# Shaping a nanobody against ribosomal protein uL6

The target is bacterial large ribosomal subunit protein uL6, whose surface mixes greasy side chains with charged ones. A binder has to cover the former without stranding the latter, and any polar group it buries needs a new partner to replace water. All structures and binding effects here are computed, and none comes from experiment.

Target sequence: MSKLARKPIQLPNNVKFSYENNIVKVEGPKGSLQLEVKMAKYVEITTENNLVFVKRKEESKEGRMYQGLYYALIKNMVIGVSEGYKKVLEIVGVGYQASLQGSDKLVLKLGFSHPVIFDIPKGITITLDQKGQQITVSGIDKYLVGETAAKIRSIKPPEPYKGTGIKYKDEHIIRKPGKAAIVGAAGGGKK

Starting nanobody: EVQLVESGGGLVQPGGSLRLSCAASDYTFSSNQMGWYRQAPGKGREFVAAISPRGSTLYADSVKGRFTISRDNSKNTVYLQMNSLRAEDTAVYYCAARKIGTANADYWGQGTQVTVSS

A model of the two together, with the target as the first chain:
């Protein structure tokens, strides 16, 4: 368990790493990230020959926990600034599509009475396939990429009867029989 | 439950300007996408402009550069500034609200007439 957190993180040739005053800085071809190591009393972070070592300062439950935490965070930063992160979404439905307006707006036609504007967060790049049916969410911050993809999906999650909506590319949608809607409609009149 | 009330329509000469207002009642205006649509006689309802909760805008190609949508969240009001009006802009203009995250929360006003006569 703790030995996995002790394995060195390999820095790619194009990634620069520093640790000063409890601040990790990682620079790569896709950008730069910083991390304040607030629990520095539990971990020692050193570099040698393009390897980053995250060691615990004490043999304790807290030492093992923070060693694992900072190892994972630093590894994600290195991957983020070098390779980047992405999530791929698919739009399912006749006449549904996405388009982009500049670098800051994703426009979605999802069968609503008017288009939906999704404001793209800073640090996120969205690209579309030719037909606007596949949305790729990219960035260097793993959490922001995941959160952005989840917010886009939540605009119209896959519905269980027709399977239409926005899904993750590898998501399996379990559909229900169509008669359930009649039972629900009997209880929902506006009168 | 949302009520939308449009105002500011009227008769204007080609090249003139009008400013439409849409007041919203009794809901959290700042979390909705707001928009304007129009319908000329014998035609379907046409998208004109939309504005997101954060203020990002979208326009139909036919009105880009001439119309400006804006919002004032403190007054629960969305505006459509219409400049360089043309005869083809003649229509009933409808305000619309779309609550993000709900499937069927479209709300419409009763409309205001805009007539551009030469």
């Amino acid at each position: 368990m703790s030995k996995l957190a002790r394995k060195p993180i390999q820095l790619p040739n194009n990634v620069k790493f520093s640790y000063e005053n409890n601040i990790v800085k990682v620079e790569g071809p896709k950008g730069s990230l910083q991390l304040e190591v607030k629990m520095a009393k539990y971990v020692e972070i050193t570099t040698e020959n393009n390897l980053v070592f995250v060691k615990r300062k004490e043999e304790s439950k807290e030492g093992r926990m923070y060693q694992g935490l900072y190892y994972a965070l630093i590894k994600n930063m290195v991957i983020g600034v070098s390779e980047g992160y992405k999530k791929v979404l698919e739009i399912v439905g006749v006449g549904y599509q996405a388009s982009l307006q500049g670098s800051d707006k994703l426009v979605l036609k999802l069968g609503f009475s008017h288009p939906v504007i999704f404001d793209i967060p800073k640090g996120i790049t969205i690209t579309l396939d030719q037909k606007g049916q596949q949305i790729t969410v990219s960035g260097i911050d793993k959490y922001l990429v995941g959160e952005t993809a989840a917010k886009i999906r939540s605009i119209k999650p896959p519905e269980p009867y027709k399977g239409t909506g926005i899904k993750y590319k590898d998501e399996h949608i379990i559909r229900k029989p169509g008669k359930a809607a009649i039972v629900g409609a009997a209880g929902g009149g506006k009168k | 439950e949302v009520q939308l009330v449009e105002s500011g329509g009227g008769l204007v000469q080609p090249g003139g300007s009008l400013r439409l207002s849409c007041a919203a009642s009794d809901y959290t205006f700042s979390s909705n996408q707001m928009g304007w649509y129009r319908q000329a006689p014998g035609k379907g309802r046409e998208f004109v402009a939309a504005i997101s909760p954060r203020g990002s805008t979208l326009y139909a190609d036919s009105v880009k550069g001439r119309f400006t949508i804006s919002r004032d969240n403190s007054k629960n009001t969305v505006y459509l500034q219409m400049n360089s009006l043309r005869a083809e802009d003649t229509a009933v203009y409808y305000c619309a609200a779309r609550k993000i995250g709900t499937a069927n929360a479209d709300y419409w006003g009763q409309g205001t007439q805009v007539t551009v006569s030469s």

Numbering runs sequentially along each chain, without an antibody numbering scheme. Every swap is made in the binder and compared with the current lead, initially the starting nanobody, which the model cannot place on the target with confidence.

## 1. I51Y + T102R

Neither I51 in CDR2 nor T102 in CDR3 has contacts that can be assigned. When both swaps are modeled, the complex is destabilized. The pose stays uncertain, so there is no structural explanation, and the starting sequence is kept.

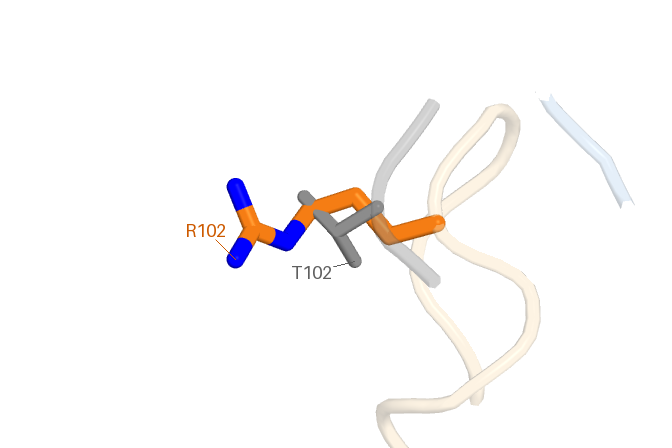
T102R, with the old binder overlaid on the new pose and no target residue near enough to draw; close-ups show old side chains in gray, new ones in orange and target residues in blue. These views use one predicted model apiece and draw its polar contacts as dashes; the description keeps to bonds found in a majority of the models.

## 2. A50D + R54H

These CDR2 residues also lack known partners. If both swaps were made, binding would probably be compromised. The pair makes the loop more negative, but without a reliable pose neither swap can be blamed. Both are dropped.

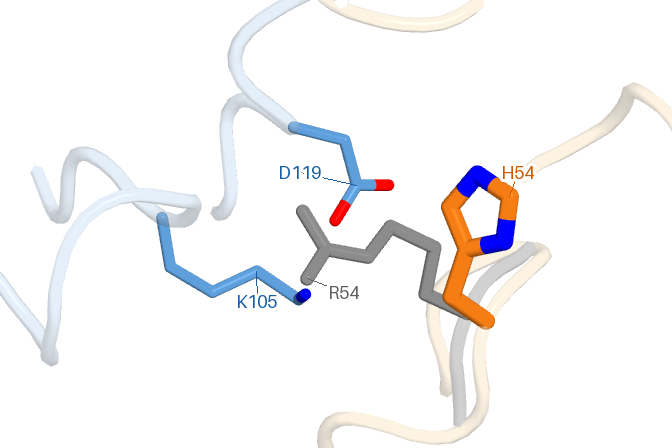
R54H near target K105 and D119, with the old binder overlaid on the new pose.

## 3. S56N

S56 in CDR2 has no assignable contacts. The predicted binding outcome is a gain. A confident pose appears, with N56 packing against target K105 and hydrogen bonding to target D119. The amide reaches farther than serine's hydroxyl, which may help anchor the loop. This design becomes the current lead.

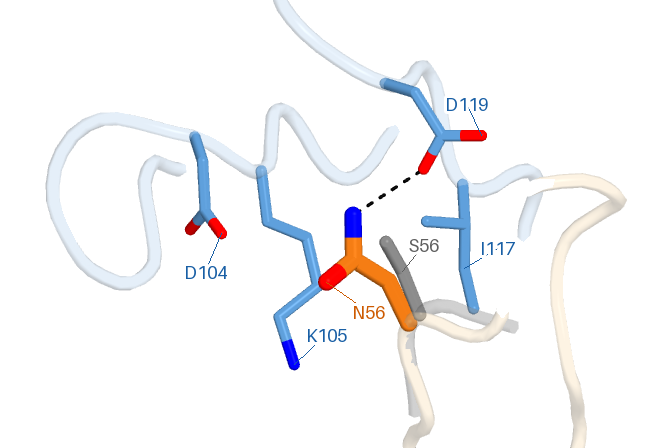
S56N among target D104, K105, I117 and D119.

## 4. N56I

This swap replaces the amide that touches target K105 and D119. The modeled grip loosens sharply, and the pose becomes unreliable. Isoleucine is similar in size but branched and unable to donate a side-chain hydrogen bond, probably a poor match for these charged neighbors. N56 stays.

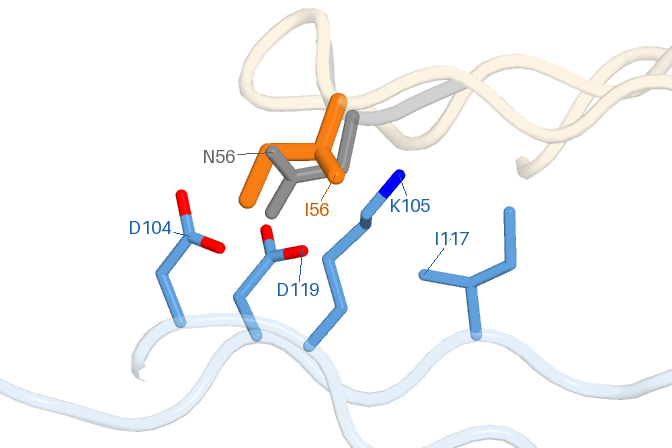
N56I beside target D104, K105, I117 and D119.

## 5. S52D

S52 in CDR2 rests against target I117 and hydrogen bonds to target D119. From what the model says, S52D likely diminishes binding greatly. No dependable pose remains. Aspartate would replace a hydrogen-bond donor with a negative charge facing another, a plausible source of repulsion. Serine is retained.

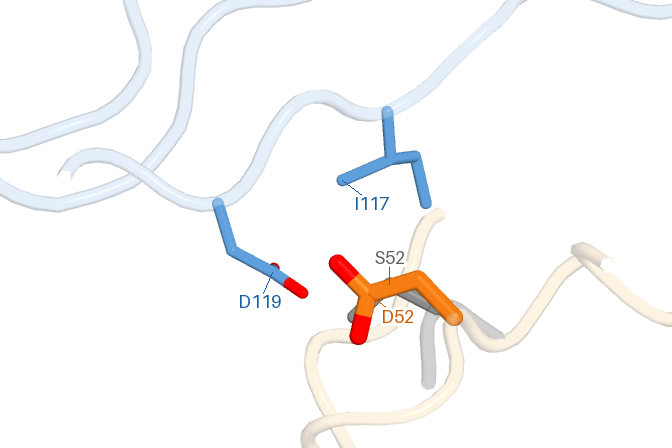
S52D overlaid on the earlier pose, with target I117 and D119.

## 6. R98F

R98 in CDR3 lies against target F112 and H114. If you make R98F, predicted binding goes up. The new ring packs on target H114 and V116, a largely nonpolar patch that probably takes phenylalanine more readily than a charged group. The current lead now carries S56N + R98F.

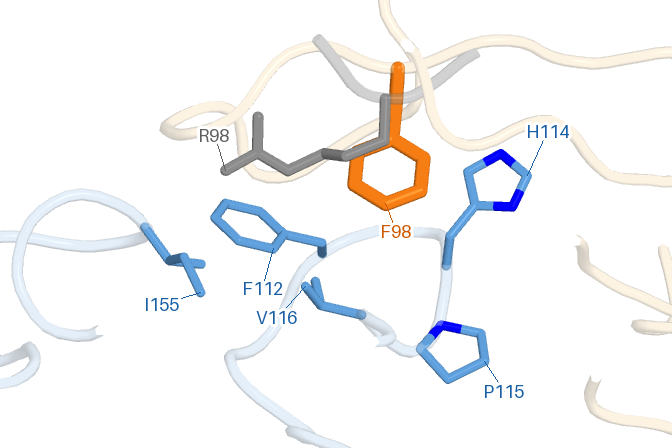
R98F with target F112, H114, P115, V116 and I155.

## 7. N32Y

N32 in CDR1 makes no steady contact with the target. When N32Y is modeled, the complex is essentially unaffected. Tyrosine finds no lasting partner either, and the swap is set aside.

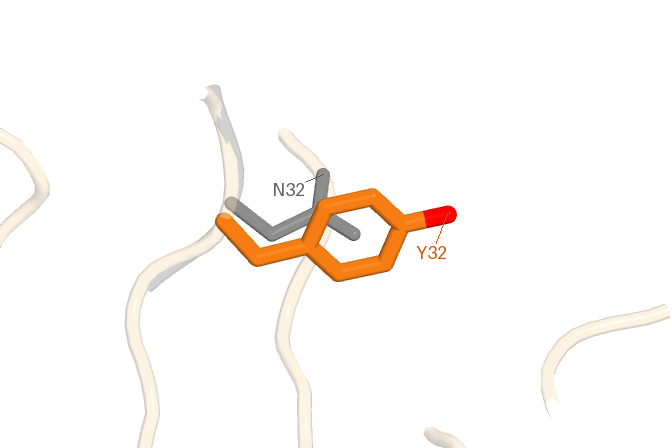
N32Y, with no target residue close enough to draw.

## 8. L58A

L58 in CDR2 covers target V107, P115 and I117. If L58A were made, binding would probably be almost untouched. Alanine keeps only the I117 contact, suggesting that leucine's extra packing contributes little. The current lead keeps L58.

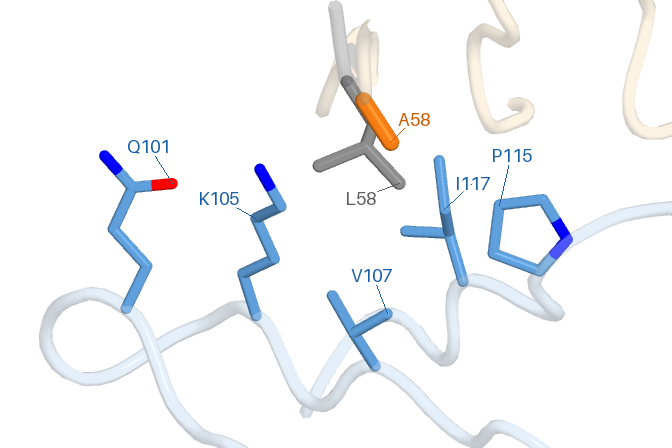
L58A facing target V107, P115 and I117.

## 9. G101F + N104G

In CDR3, G101 grazes target F112 and I155, while N104 only brushes F112. The predicted outcome against the current lead is a gain.

F101 packs on target F118 and on the helix residues K151 and I155. G104 has no steady contact, and binder I100 now meets target V116. Burying a ring against nonpolar side chains and lysine's hydrocarbon stem is a plausible explanation, though glycine may also help the loop settle. The swaps cannot be credited separately, and both are carried forward.

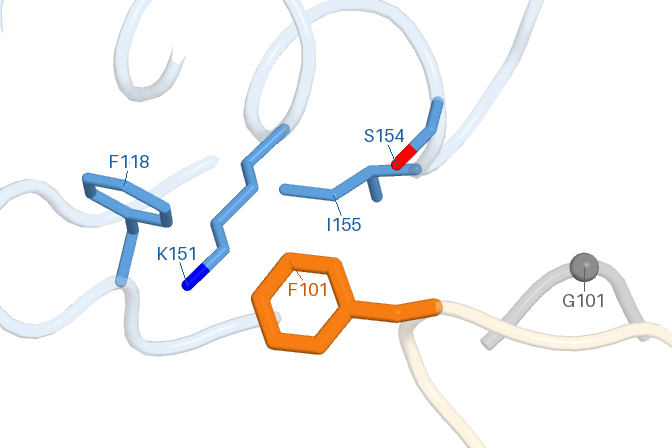
G101F near target F118, K151, S154 and I155, with the old binder overlaid on the new pose.

## 10. Q33R

Q33 in CDR1 hydrogen bonds to the backbone of target P115 and I117 and packs against I117. With arginine, the modeled grip loosens severely.

R33 packs on target V116 but makes neither backbone bond. Binder Y37 also loses its bond to the target S113 backbone, and binder I100 leaves V116. Glutamine's amide can both donate and accept, which likely suits an exposed strand edge better than a longer group that only donates. Q33 stays.

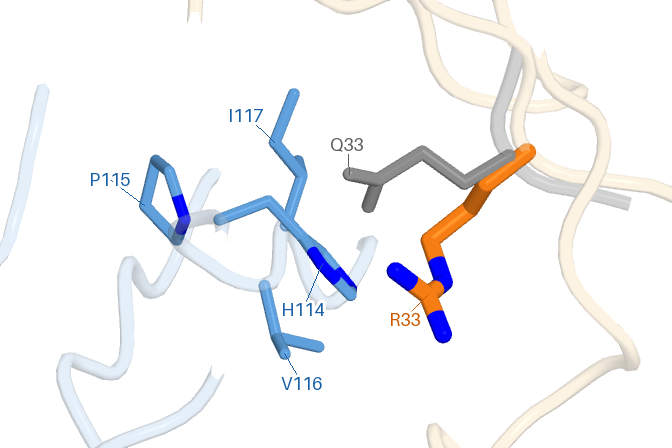
Q33R along target H114, P115, V116 and I117.

## 11. N32Y

This swap returns on the lead with the altered CDR3, where N32 still has no stable target partner. From what the model says, it likely has little effect on binding. Y32 again fails to engage the target and is not adopted.

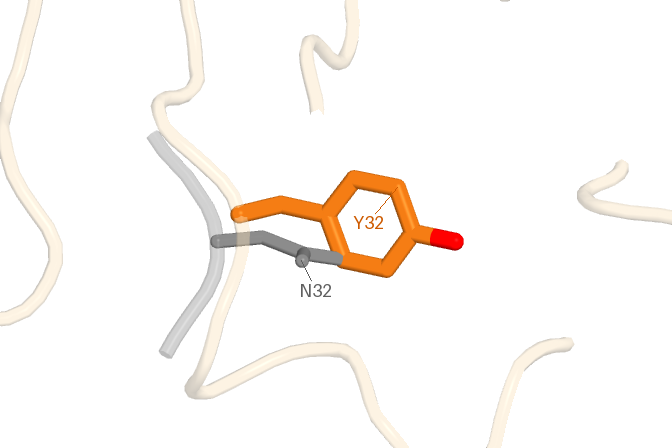
N32Y, with no target residue within drawing distance.

## 12. S52Y

The serine touching target I117 and D119 now becomes an aromatic residue. If you make S52Y, predicted binding goes down steeply. The model no longer settles on a pose. Tyrosine has a hydroxyl but holds it much farther out, so size probably matters here as well as charge. S52 remains.

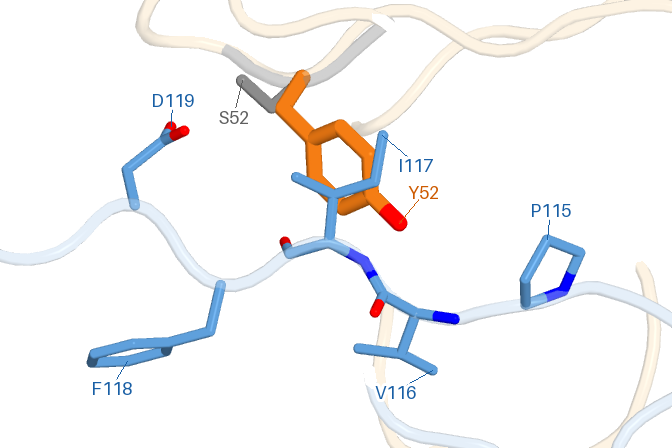
S52Y overlaid on the earlier pose, beside target residues P115 through D119.

## 13. L58Y

In the current lead, L58 touches target P115 and I117. When L58Y is modeled, the complex is about as stable as before. Tyrosine keeps both contacts, reaches target V107 and hydrogen bonds to target K109. With alanine also tolerated, this looks like a permissive position where extra contacts add little. Leucine stays.

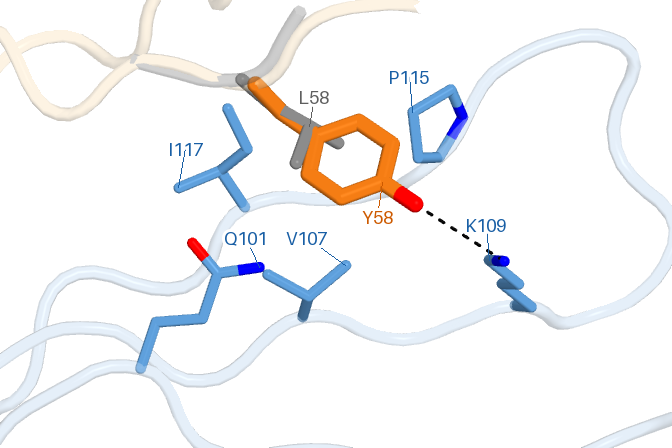
L58Y with target V107, K109, P115 and I117.

## 14. R54K + F101V

R54 packs on target D119, bonds to it through its own backbone, and also hydrogen bonds to the target I120 backbone. F101 covers target F118, K151 and I155. If both swaps were made, binding would probably be compromised.

K54 preserves the D119 contacts but loses the I120 bond. V101 has no steady contact, and binder I100 comes off target V116. Lysine's smaller head group, valine's short reach, or both could account for the loss. Neither swap is kept.

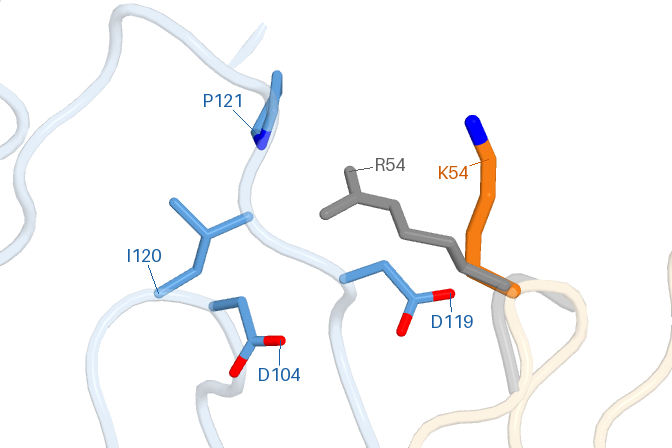
R54K near target D104, D119, I120 and P121.

## 15. A105L

A105 in CDR3 has no lasting contact with the target. The predicted binding outcome is a gain, although leucine makes no steady contact either.

The changes lie elsewhere. Binder Y37 trades its bond to the target S113 backbone for one to H114, binder F98 picks up packing on target F112 and V116, and binder I100 loses target I155. Leucine may act indirectly by reshaping CDR3, but the contacts do not establish that. This design becomes the current lead.

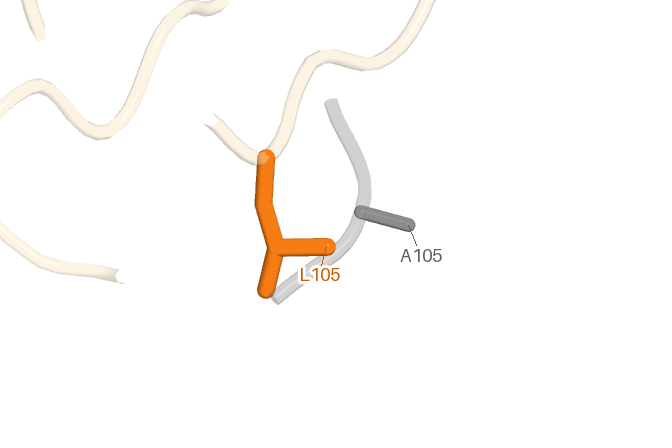
A105L, with no target residue near enough to show.

## 16. A96N

A96, at the base of CDR3, only skims target H114. With asparagine, the modeled grip neither tightens nor loosens appreciably. N96 packs on H114 and hydrogen bonds to it, perhaps just repaying the cost of taking an amide out of water. Alanine stays.

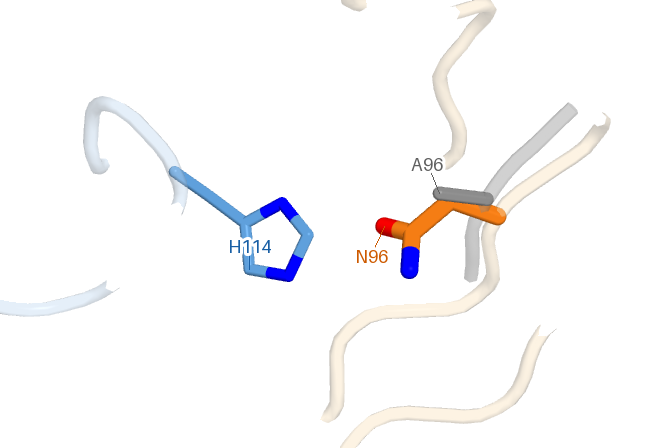
A96N beside target H114.

## 17. S52H + N56F

Both CDR2 residues hydrogen bond to target D119. S52 also touches target I117, while N56 packs on target K105 and bonds to the target D104 backbone. From what the model says, the pair likely diminishes binding drastically.

The variant cannot be placed reliably. Two rings probably crowd this polar site, consistent with the earlier swaps at both positions, though their separate effects are unknown. The current lead stands.

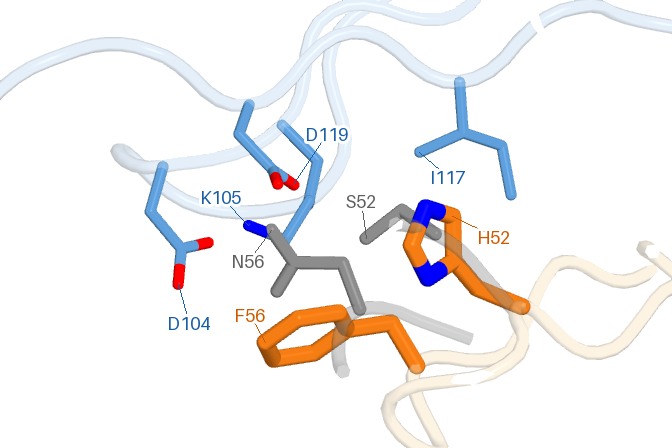
S52H + N56F among target D104, K105, I117 and D119.

## 18. Q33W

Q33 still bonds to the backbone of target P115 and I117. If you make Q33W, predicted binding goes far down, and no trustworthy pose survives. Like arginine, tryptophan is bulkier and lacks the amide's acceptor, so it probably cannot pair with the strand. Q33 is kept.

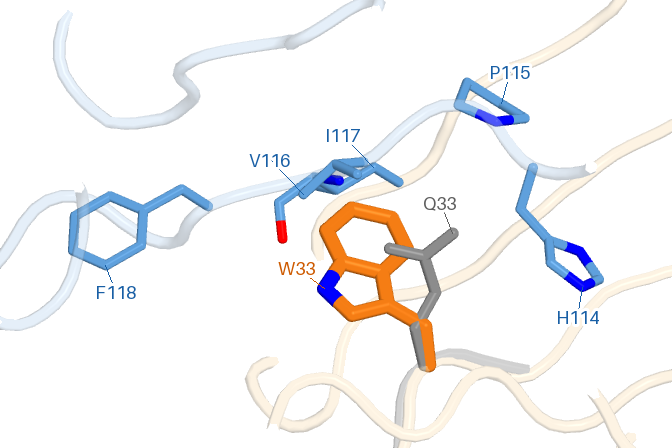
Q33W overlaid on the earlier pose, along target residues H114 through F118.

## What this target wants from a binder

The best design is design 15, carrying S56N + R98F + G101F + N104G + A105L. Its interface is modeled with confidence, and its predicted binding is far better than that of the start.

Final nanobody: EVQLVESGGGLVQPGGSLRLSCAASDYTFSSNQMGWYRQAPGKGREFVAAISPRGNTLYADSVKGRFTISRDNSKNTVYLQMNSLRAEDTAVYYCAAFKIFTAGLDYWGQGTQVTVSS

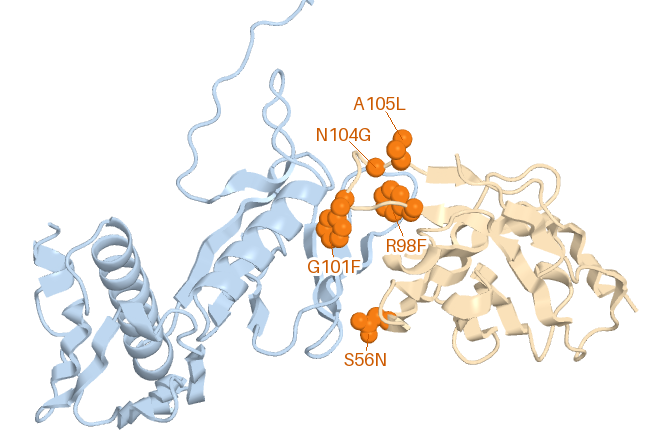
The final complex, with the target in pale blue, the binder in pale orange and side chains that differ from the start as orange spheres.

The predictions favor precise polar pairing along the target strand. Binder Q33 supplies an amide for the P115 and I117 backbone, while the small S52 and the amide of N56 bond to target D119. Binder R54 adds a bond to the target I120 backbone, though its value is not isolated, and the T57 backbone bonds to target K105.

From CDR3, the predictions favor hydrophobic cover: F98 on target F112, H114 and V116, I100 on V116, and F101, introduced together with G104, on target F118, K151 and I155. L105 appears to help indirectly. Binder Y37, D106 and W108 surround target H114, and binder F47 rests on target P115.

The swaps to avoid are those that put bulk at binder positions 33 or 52, a negative charge at 52, or a hydrophobic side chain at 56. The swaps tried at 32, 58 and 96 leave predicted binding about the same, even when they add a hydrogen bond.